How does a binder grip a surface where acidic side chains sit beside an aromatic ring and a patch of nonpolar residues? Charges need partners or water, while nonpolar groups favor burial. This site on the hydrolase TatD, from Parcubacteria group bacterium CG23_combo_of_CG06-09_8_20_14_all_35_6, poses that problem to a 116-residue nanobody.

Target: MRGVIHCFTGNIEQAREYLDLGLYLGFNGIIFKNIQGINWQEIILKAPLDRILIETDSPYLTPPMAGVARNEPIFVKYVAQEIAKIKKLSYEEVTVQTTKNAQVLFNI

Starting nanobody: EVQLVESGGGQVETGGSLRLSCQASGSLSDLLLMAWFRQRPGKEREFVATIFIGNGASTYGSSVKGRFTISRDNAKSTVYLQMNSLKPEDTAVYYCYAKRGSGKSWGQGTQVTVSS

Modelled complex:
Amino acid sequence: MRGVIHCFTGNIEQAREYLDLGLYLGFNGIIFKNIQGINWQEIILKAPLDRILIETDSPYLTPPMAGVARNEPIFVKYVAQEIAKIKKLSYEEVTVQTTKNAQVLFNI
Amino acid sequence: EVQLVESGGGQVETGGSLRLSCQASGSLSDLLLMAWFRQRPGKEREFVATIFIGNGASTYGSSVKGRFTISRDNAKSTVYLQMNSLKPEDTAVYYCYAKRGSGKSWGQGTQVTVSS
């Protein structure tokens, strides 16, 4: 069963049911925003690490001078650090597993 | 258990449209969600779209977002998949899925073939 919920933005109930369908959840910098009805800590704790992808914002939507493309690795690092903090895992454990998840899902 | 019957498959040219139907036994209001998956030749079954029956919240696989729309008709106990701007890579057997509580049900599938 293959599939990903790209840039997941939903509540814990939606997250639970997507995971039950066998889907991966993609997280990007949206996890740092306060959104009514969304508890990112609870969602990230519930999501098994082997079902998590770390996604970048779209660098091609912003001109290079705006700095978004230059800050792309920084955004991924911050997302990985937050996931590691929430799950009480090392940064390396999170980055290794989420890279492996992407390799499995996309056959790369 | 929920019985699911898919229909609406067939052959269509690139750029064309098809509407798949999935009729569920009993009332849709008894279901938590319905979804569509597809299995392309030589590939494993992949997610296409889902809809939560209670609130209508829906989401799509990245390869079909913007082209496919999932919807429901409670009076007919049916969920639809409107497929627009079809491409050869959309060729697959499309499967309907339903969940009632913890119970999971699959249809037998309907073939969609998109020719160049």

All structures and outcomes here are computed, not measured, with each effect resting on a model's assessment of the interface. Numbering is sequential along each chain rather than by an antibody scheme. Every mutation is made in the binder, on the best design so far, called the baseline.

Trial 1. K99, in the binder's CDR3, forms salt bridges with target E17 and D20. Does K99->H damage the interface?

Prediction: Yes, binding likely suffers badly, and the model finds no reliable pose. Histidine is shorter and mostly uncharged, so it probably cannot replace lysine beside these acids.

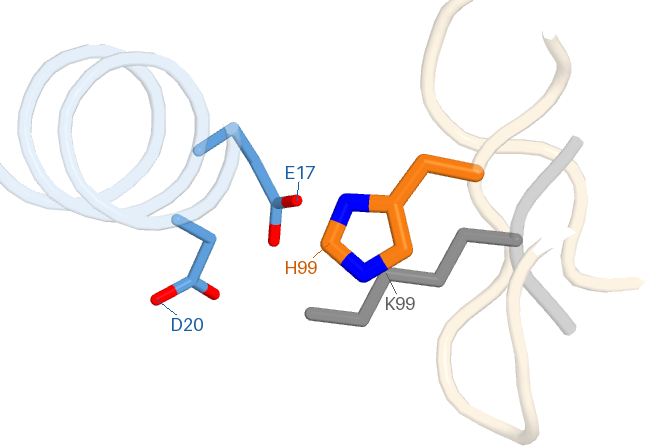
K99->H near target E17 and D20, with the old side chain gray, the new one orange and target residues blue. The close-ups each come from a single predicted structure, whose polar contacts are dashed; the description keeps to bonds found in a majority of the models.

Trial 2. In CDR2, F52 rests against target Q14, E17 and Y18, and T59 against target Y18. Would F52->W with T59->W be a gain or a loss for binding?

Prediction: A gain, and the pair enters the baseline. W52 keeps the old contacts and adds target E13, while W59 spreads across target I5, F8, G10 and Y18. Binder T50 gains a hydrogen bond to target Y18, and binder L33 shifts there from target E17. The larger rings plausibly bury more surface, though their shares cannot be separated here.

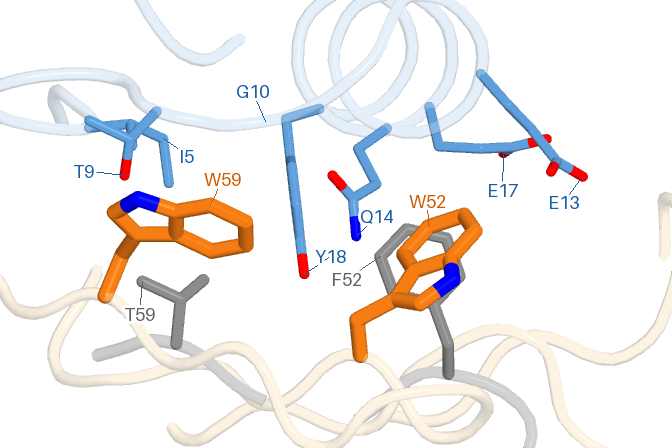
F52->W and T59->W among target I5, T9, G10, E13, Q14, E17 and Y18.

Trial 3. L32, in CDR1, lies against target E17. What does L32->T do to binding?

Prediction: Nothing notable; modelled binding holds steady, and the baseline keeps leucine. Threonine meets the same glutamate, suggesting that this contact does not need a large nonpolar group.

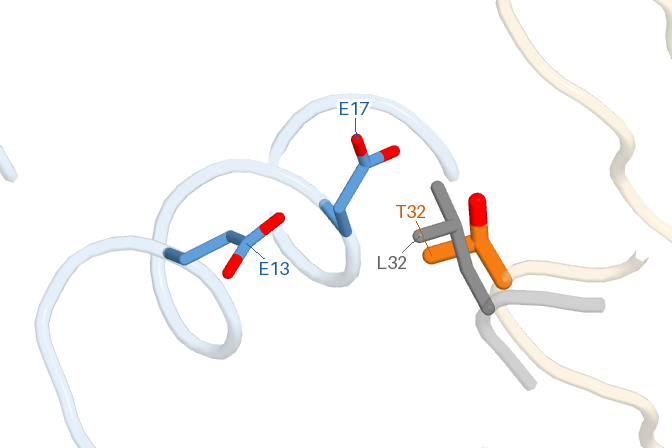
L32->T beside target E13 and E17.

Trial 4. N55, in CDR2, only grazes target Q14. Does N55->D make this a weaker binder?

Prediction: No, a stronger one is expected, and D55 joins the baseline. Aspartate hydrogen-bonds to target Q14, and binder W59 gains a hydrogen bond to target T9, while a few packing contacts shift elsewhere. A carboxylate may be the better acceptor for glutamine's amide.

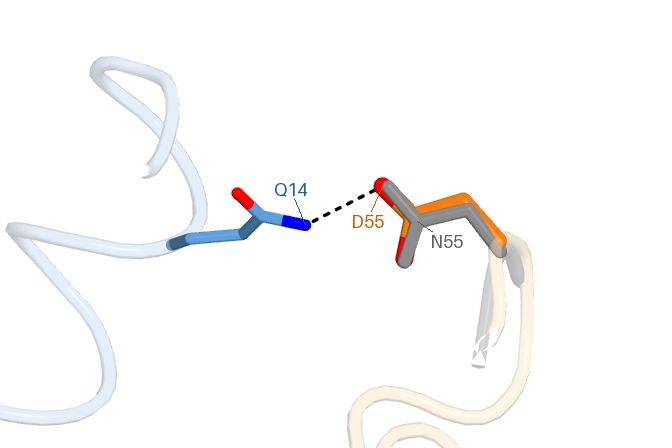
N55->D beside target Q14.

Trial 5. L33, in CDR1, sits against target Y18. What happens to binding if we go with L33->N?

Prediction: Computed binding gets much weaker, with no dependable pose, so leucine stays. Asparagine is similar in size, which points to polarity as the likely trouble beside the ring.

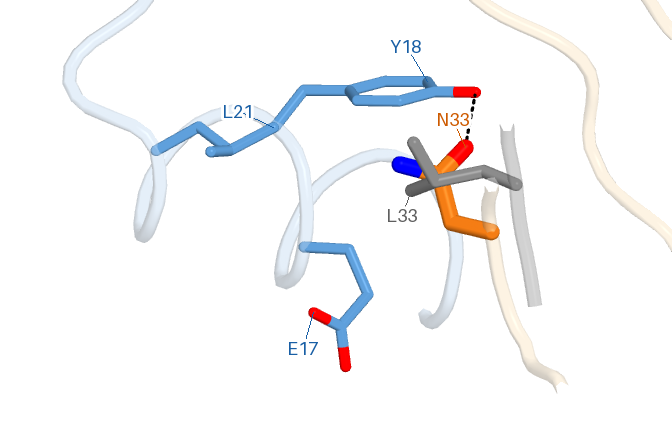
L33->N near target E17, Y18 and L21.

Trial 6. Binder W52 covers target E13, Q14, E17 and Y18, while binder W59 spans target I5, F8, T9, G10, Q14 and Y18. Where does W52->F with W59->T belong: stronger binder, weaker binder or no change?

Prediction: A much weaker binder in the model, so both tryptophans stay. F52 loses target E13, and T59 reaches only target I5 and Y18. The smaller side chains apparently cover too little, even with D55 present.

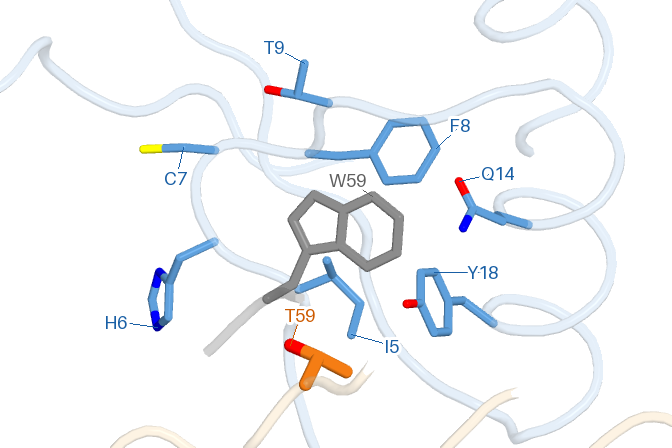
W59->T among target I5, F8, T9, Q14 and Y18.

Trial 7. Besides its broad packing, binder W59 hydrogen-bonds to target T9. Does W59->L alone damage the interface?

Prediction: Yes, binding likely suffers greatly, and no trustworthy pose emerges. W59 is kept. Being nonpolar seems insufficient here, since leucine has neither the indole's wide face nor its hydrogen-bond donor.

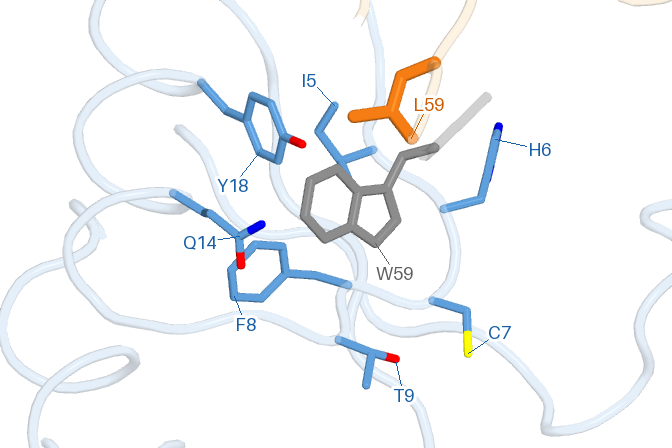
W59->L among target I5, F8, T9, Q14 and Y18.

Trial 8. Binder L32 touches target E17, with which binder K99 forms a salt bridge. Would L32->I with K99->L be a gain or a loss?

Prediction: A large loss, leaving the pose uncertain and the baseline unchanged. Removing the positive charge is the likelier cause, given trial 1, but neither mutation is tested alone.

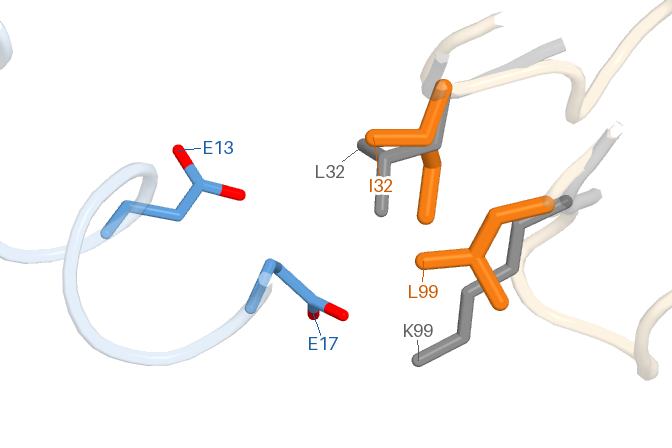
L32->I and K99->L, overlaid on the baseline pose, near target E13 and E17.

Trial 9. I51, in CDR2, brushes target Y18, and binder K99 pairs with target E17. What does I51->G with K99->N do to binding?

Prediction: It sharply weakens modelled binding, with no convincing pose, and is dropped. Asparagine cannot form the salt bridge, and glycine may loosen CDR2; either could contribute.

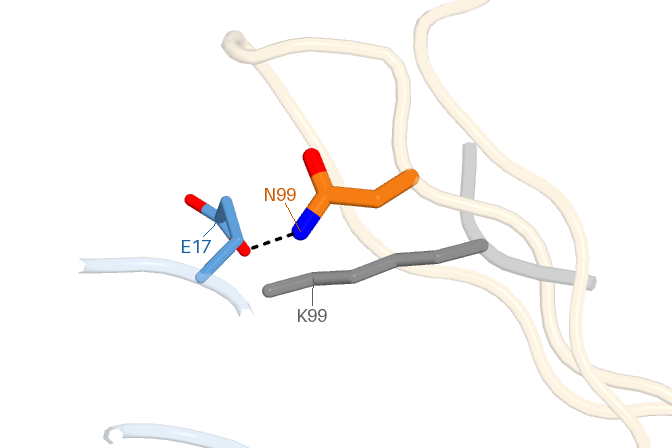
K99->N beside target E17.

Trial 10. Binder L32 and L33 lean on target E17 and Y18, respectively. Does L32->I with L33->P make this a weaker binder?

Prediction: Yes, weaker in the model, so both leucines remain. P33 still meets target Y18, but I32 scarcely reaches target E17. Proline may distort CDR1, although isoleucine could share the blame.

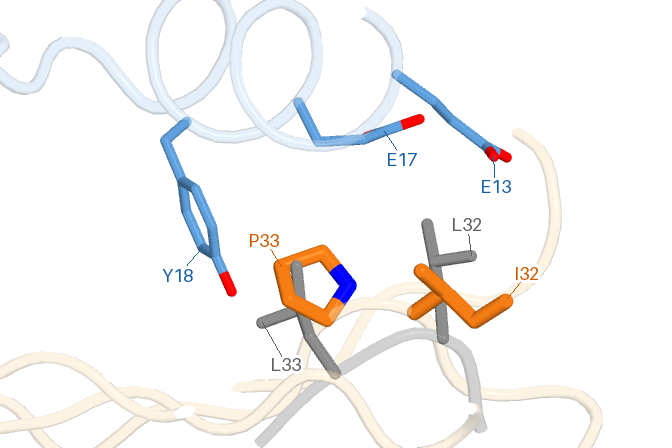
L32->I and L33->P near target E13, E17 and Y18.

Trial 11. Binder L32 contacts target E17, and binder D55 hydrogen-bonds to target Q14. What happens if we go with L32->I and D55->K?

Prediction: Binding is expected to get weaker, and the baseline stands. I32 keeps its contact, but K55 finds no lasting partner, and binder W59 loses its hydrogen bond to target T9. This undoes the contact changes of trial 4, implicating position 55 without isolating it.

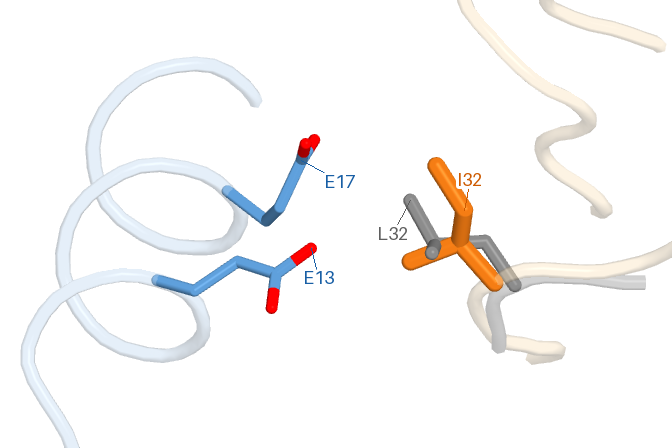
L32->I beside target E13 and E17.

Trial 12. Binder W52 lies along the target helix from E13 to Y18, where binder D55 bonds to target Q14. Which bin takes W52->L with D55->N: stronger, weaker or no change?

Prediction: Much weaker computed binding, so neither is kept. L52 touches only target Q14 and Y18, N55 has no stable contact, and binder L32 slides from target E17 to E13 and Q14. Lost ring surface and the lost hydrogen bond may both matter.

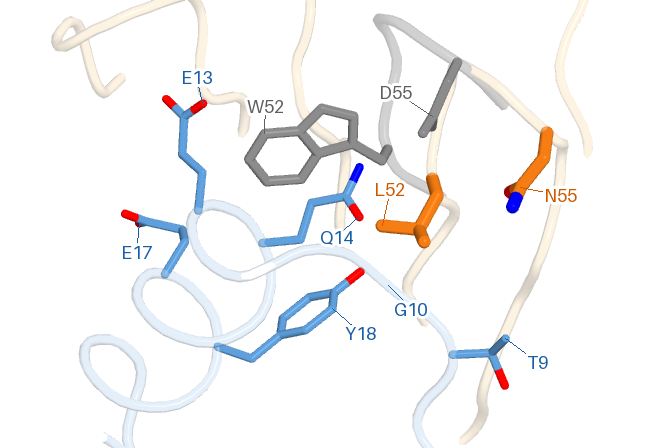
W52->L and D55->N near target E13, Q14, E17 and Y18.

Trial 13. Binder I51 skims target Y18, while binder W59 bridges that ring and the target loop from I5 to G10. Does I51->Y with W59->Y damage the interface?

Prediction: Yes, binding likely suffers severely, and the baseline holds. Y51 makes no consistent contact. Y59 touches target I5 and hydrogen-bonds to the backbone of target H6, but gives up tryptophan's other contacts. The smaller ring probably fails to bridge loop and helix, though Y51 may also cost something.

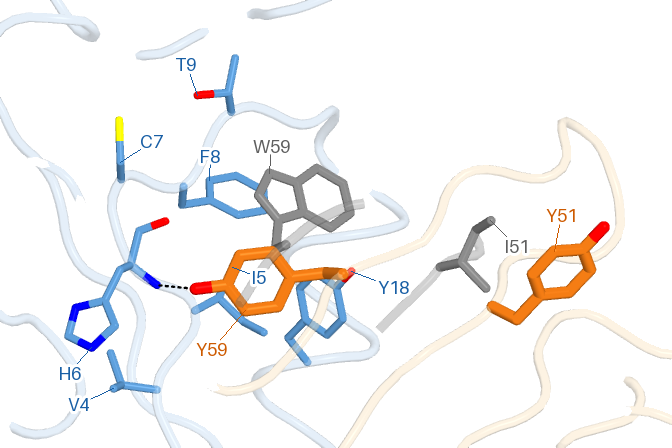
I51->Y and W59->Y among target I5, H6, F8, T9 and Y18.

Trial 14. Binder I51 has little contact with target Y18, whereas binder W52 covers it along with target E13, Q14 and E17. Would I51->M with W52->R be a gain or a loss?

Prediction: A large loss, with no reliable pose, so the pair is discarded. Despite the nearby acids, flexible arginine may be a poor substitute for a rigid ring; methionine's part is unresolved.

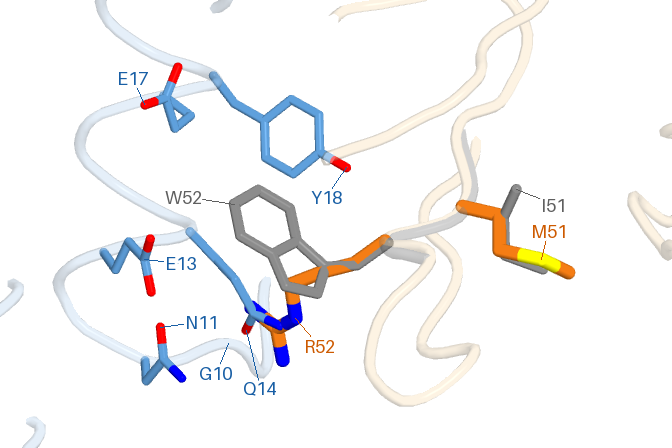
I51->M and W52->R, overlaid on the baseline pose, near target E13, Q14, E17 and Y18.

Trial 15. A57, in CDR2, just reaches target Q14. What does A57->S do to binding?

Prediction: Nothing notable in the model, and alanine stays. Serine's contact is equally faint, so its hydroxyl seems to add little. Binder E44 loses its packing against target M1 without evident cost.

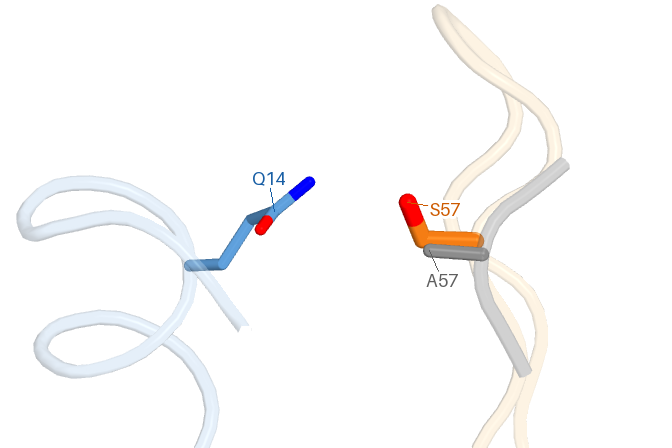
A57->S beside target Q14.

Trial 16. Binder T50 presses against and hydrogen-bonds to target Y18, which binder I51 only grazes. Does T50->S with I51->R make this a weaker binder?

Prediction: No, computed binding is about unchanged, and the baseline is retained. S50 preserves the hydrogen bond, and R51 has no steady partner. Some packing is lost, but binder W52 gains a hydrogen bond to target Y18, which may compensate.

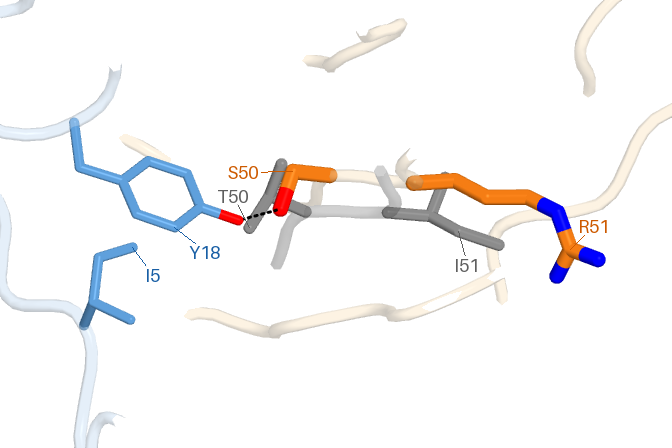
T50->S and I51->R near target I5 and Y18.

Trial 17. Binder L33 rests on target Y18, and binder K99 pairs with target E17. What happens if we go with L33->F and K99->Y?

Prediction: Modelled binding gets far weaker, and neither mutation is adopted. F33 reaches target Y18 and L21, but Y99 hardly meets target E17. The added packing apparently cannot offset the missing salt bridge, although F33 might itself fit poorly.

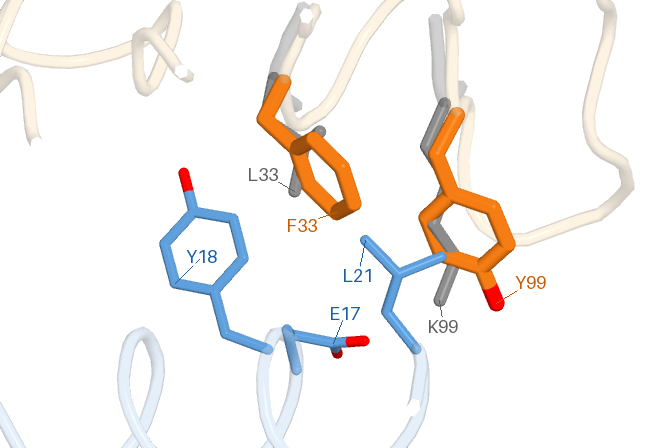
L33->F and K99->Y near target E17, Y18 and L21.

Trial 18. Binder L33 contacts target Y18, next to target E17. How should L33->D be sorted: stronger binder, weaker binder or no change?

Prediction: A much weaker binder is expected, with no settled pose, and leucine remains. As with asparagine, a polar group probably suits the ring poorly, and the neighboring glutamate may add repulsion.

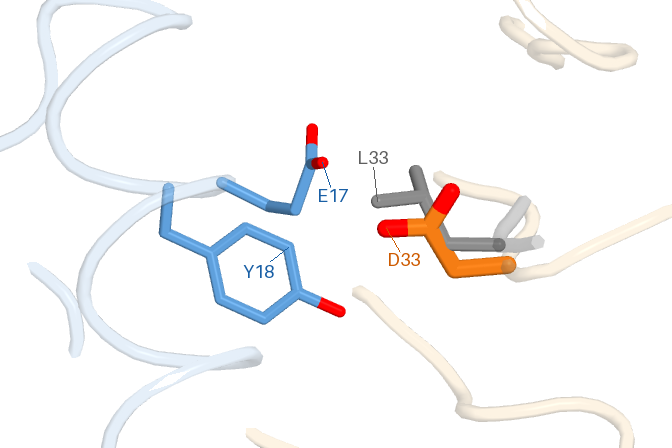
L33->D, overlaid on the baseline pose, near target E17 and Y18.

The best design overall comes from trial 4 and carries F52->W, N55->D and T59->W. It is predicted to bind far better than the starting nanobody, with a confidently modelled interface.

Final nanobody: EVQLVESGGGQVETGGSLRLSCQASGSLSDLLLMAWFRQRPGKEREFVATIWIGDGASWYGSSVKGRFTISRDNAKSTVYLQMNSLKPEDTAVYYCYAKRGSGKSWGQGTQVTVSS

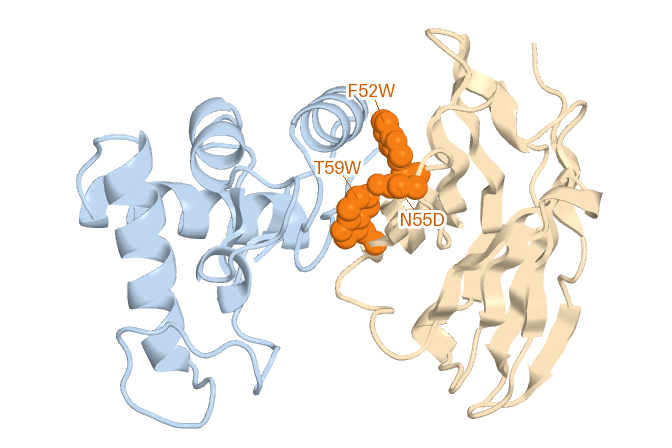
The whole final complex, with the target pale blue, the binder pale orange and side chains that differ from the start as orange spheres.

For this target, the predictions favor broad aromatic cover around its Y18, flanked by matched polar partners. In the binder, that means tryptophan at 59 to bridge loop and helix, and tryptophan at 52 along the helix, though 52 is never varied alone. They also favor leucine at 33 against target Y18, aspartate at 55 to accept a hydrogen bond from target Q14, and lysine at 99 to pair with target E17. Binder F37, E44, R45, F47, Y97 and W106 contact the start of the target chain and its L21 and L23 patch, but their preferences are untested.

Threonine at binder position 32, serine at 57, and serine at 50 paired with arginine at 51 appear tolerated without gain. The predictions argue against polar or acidic side chains at 33, uncharged ones at 99, and smaller replacements for the tryptophans. On the weaker evidence of paired mutations, they also disfavor proline at 33, arginine at 52 and lysine at 55.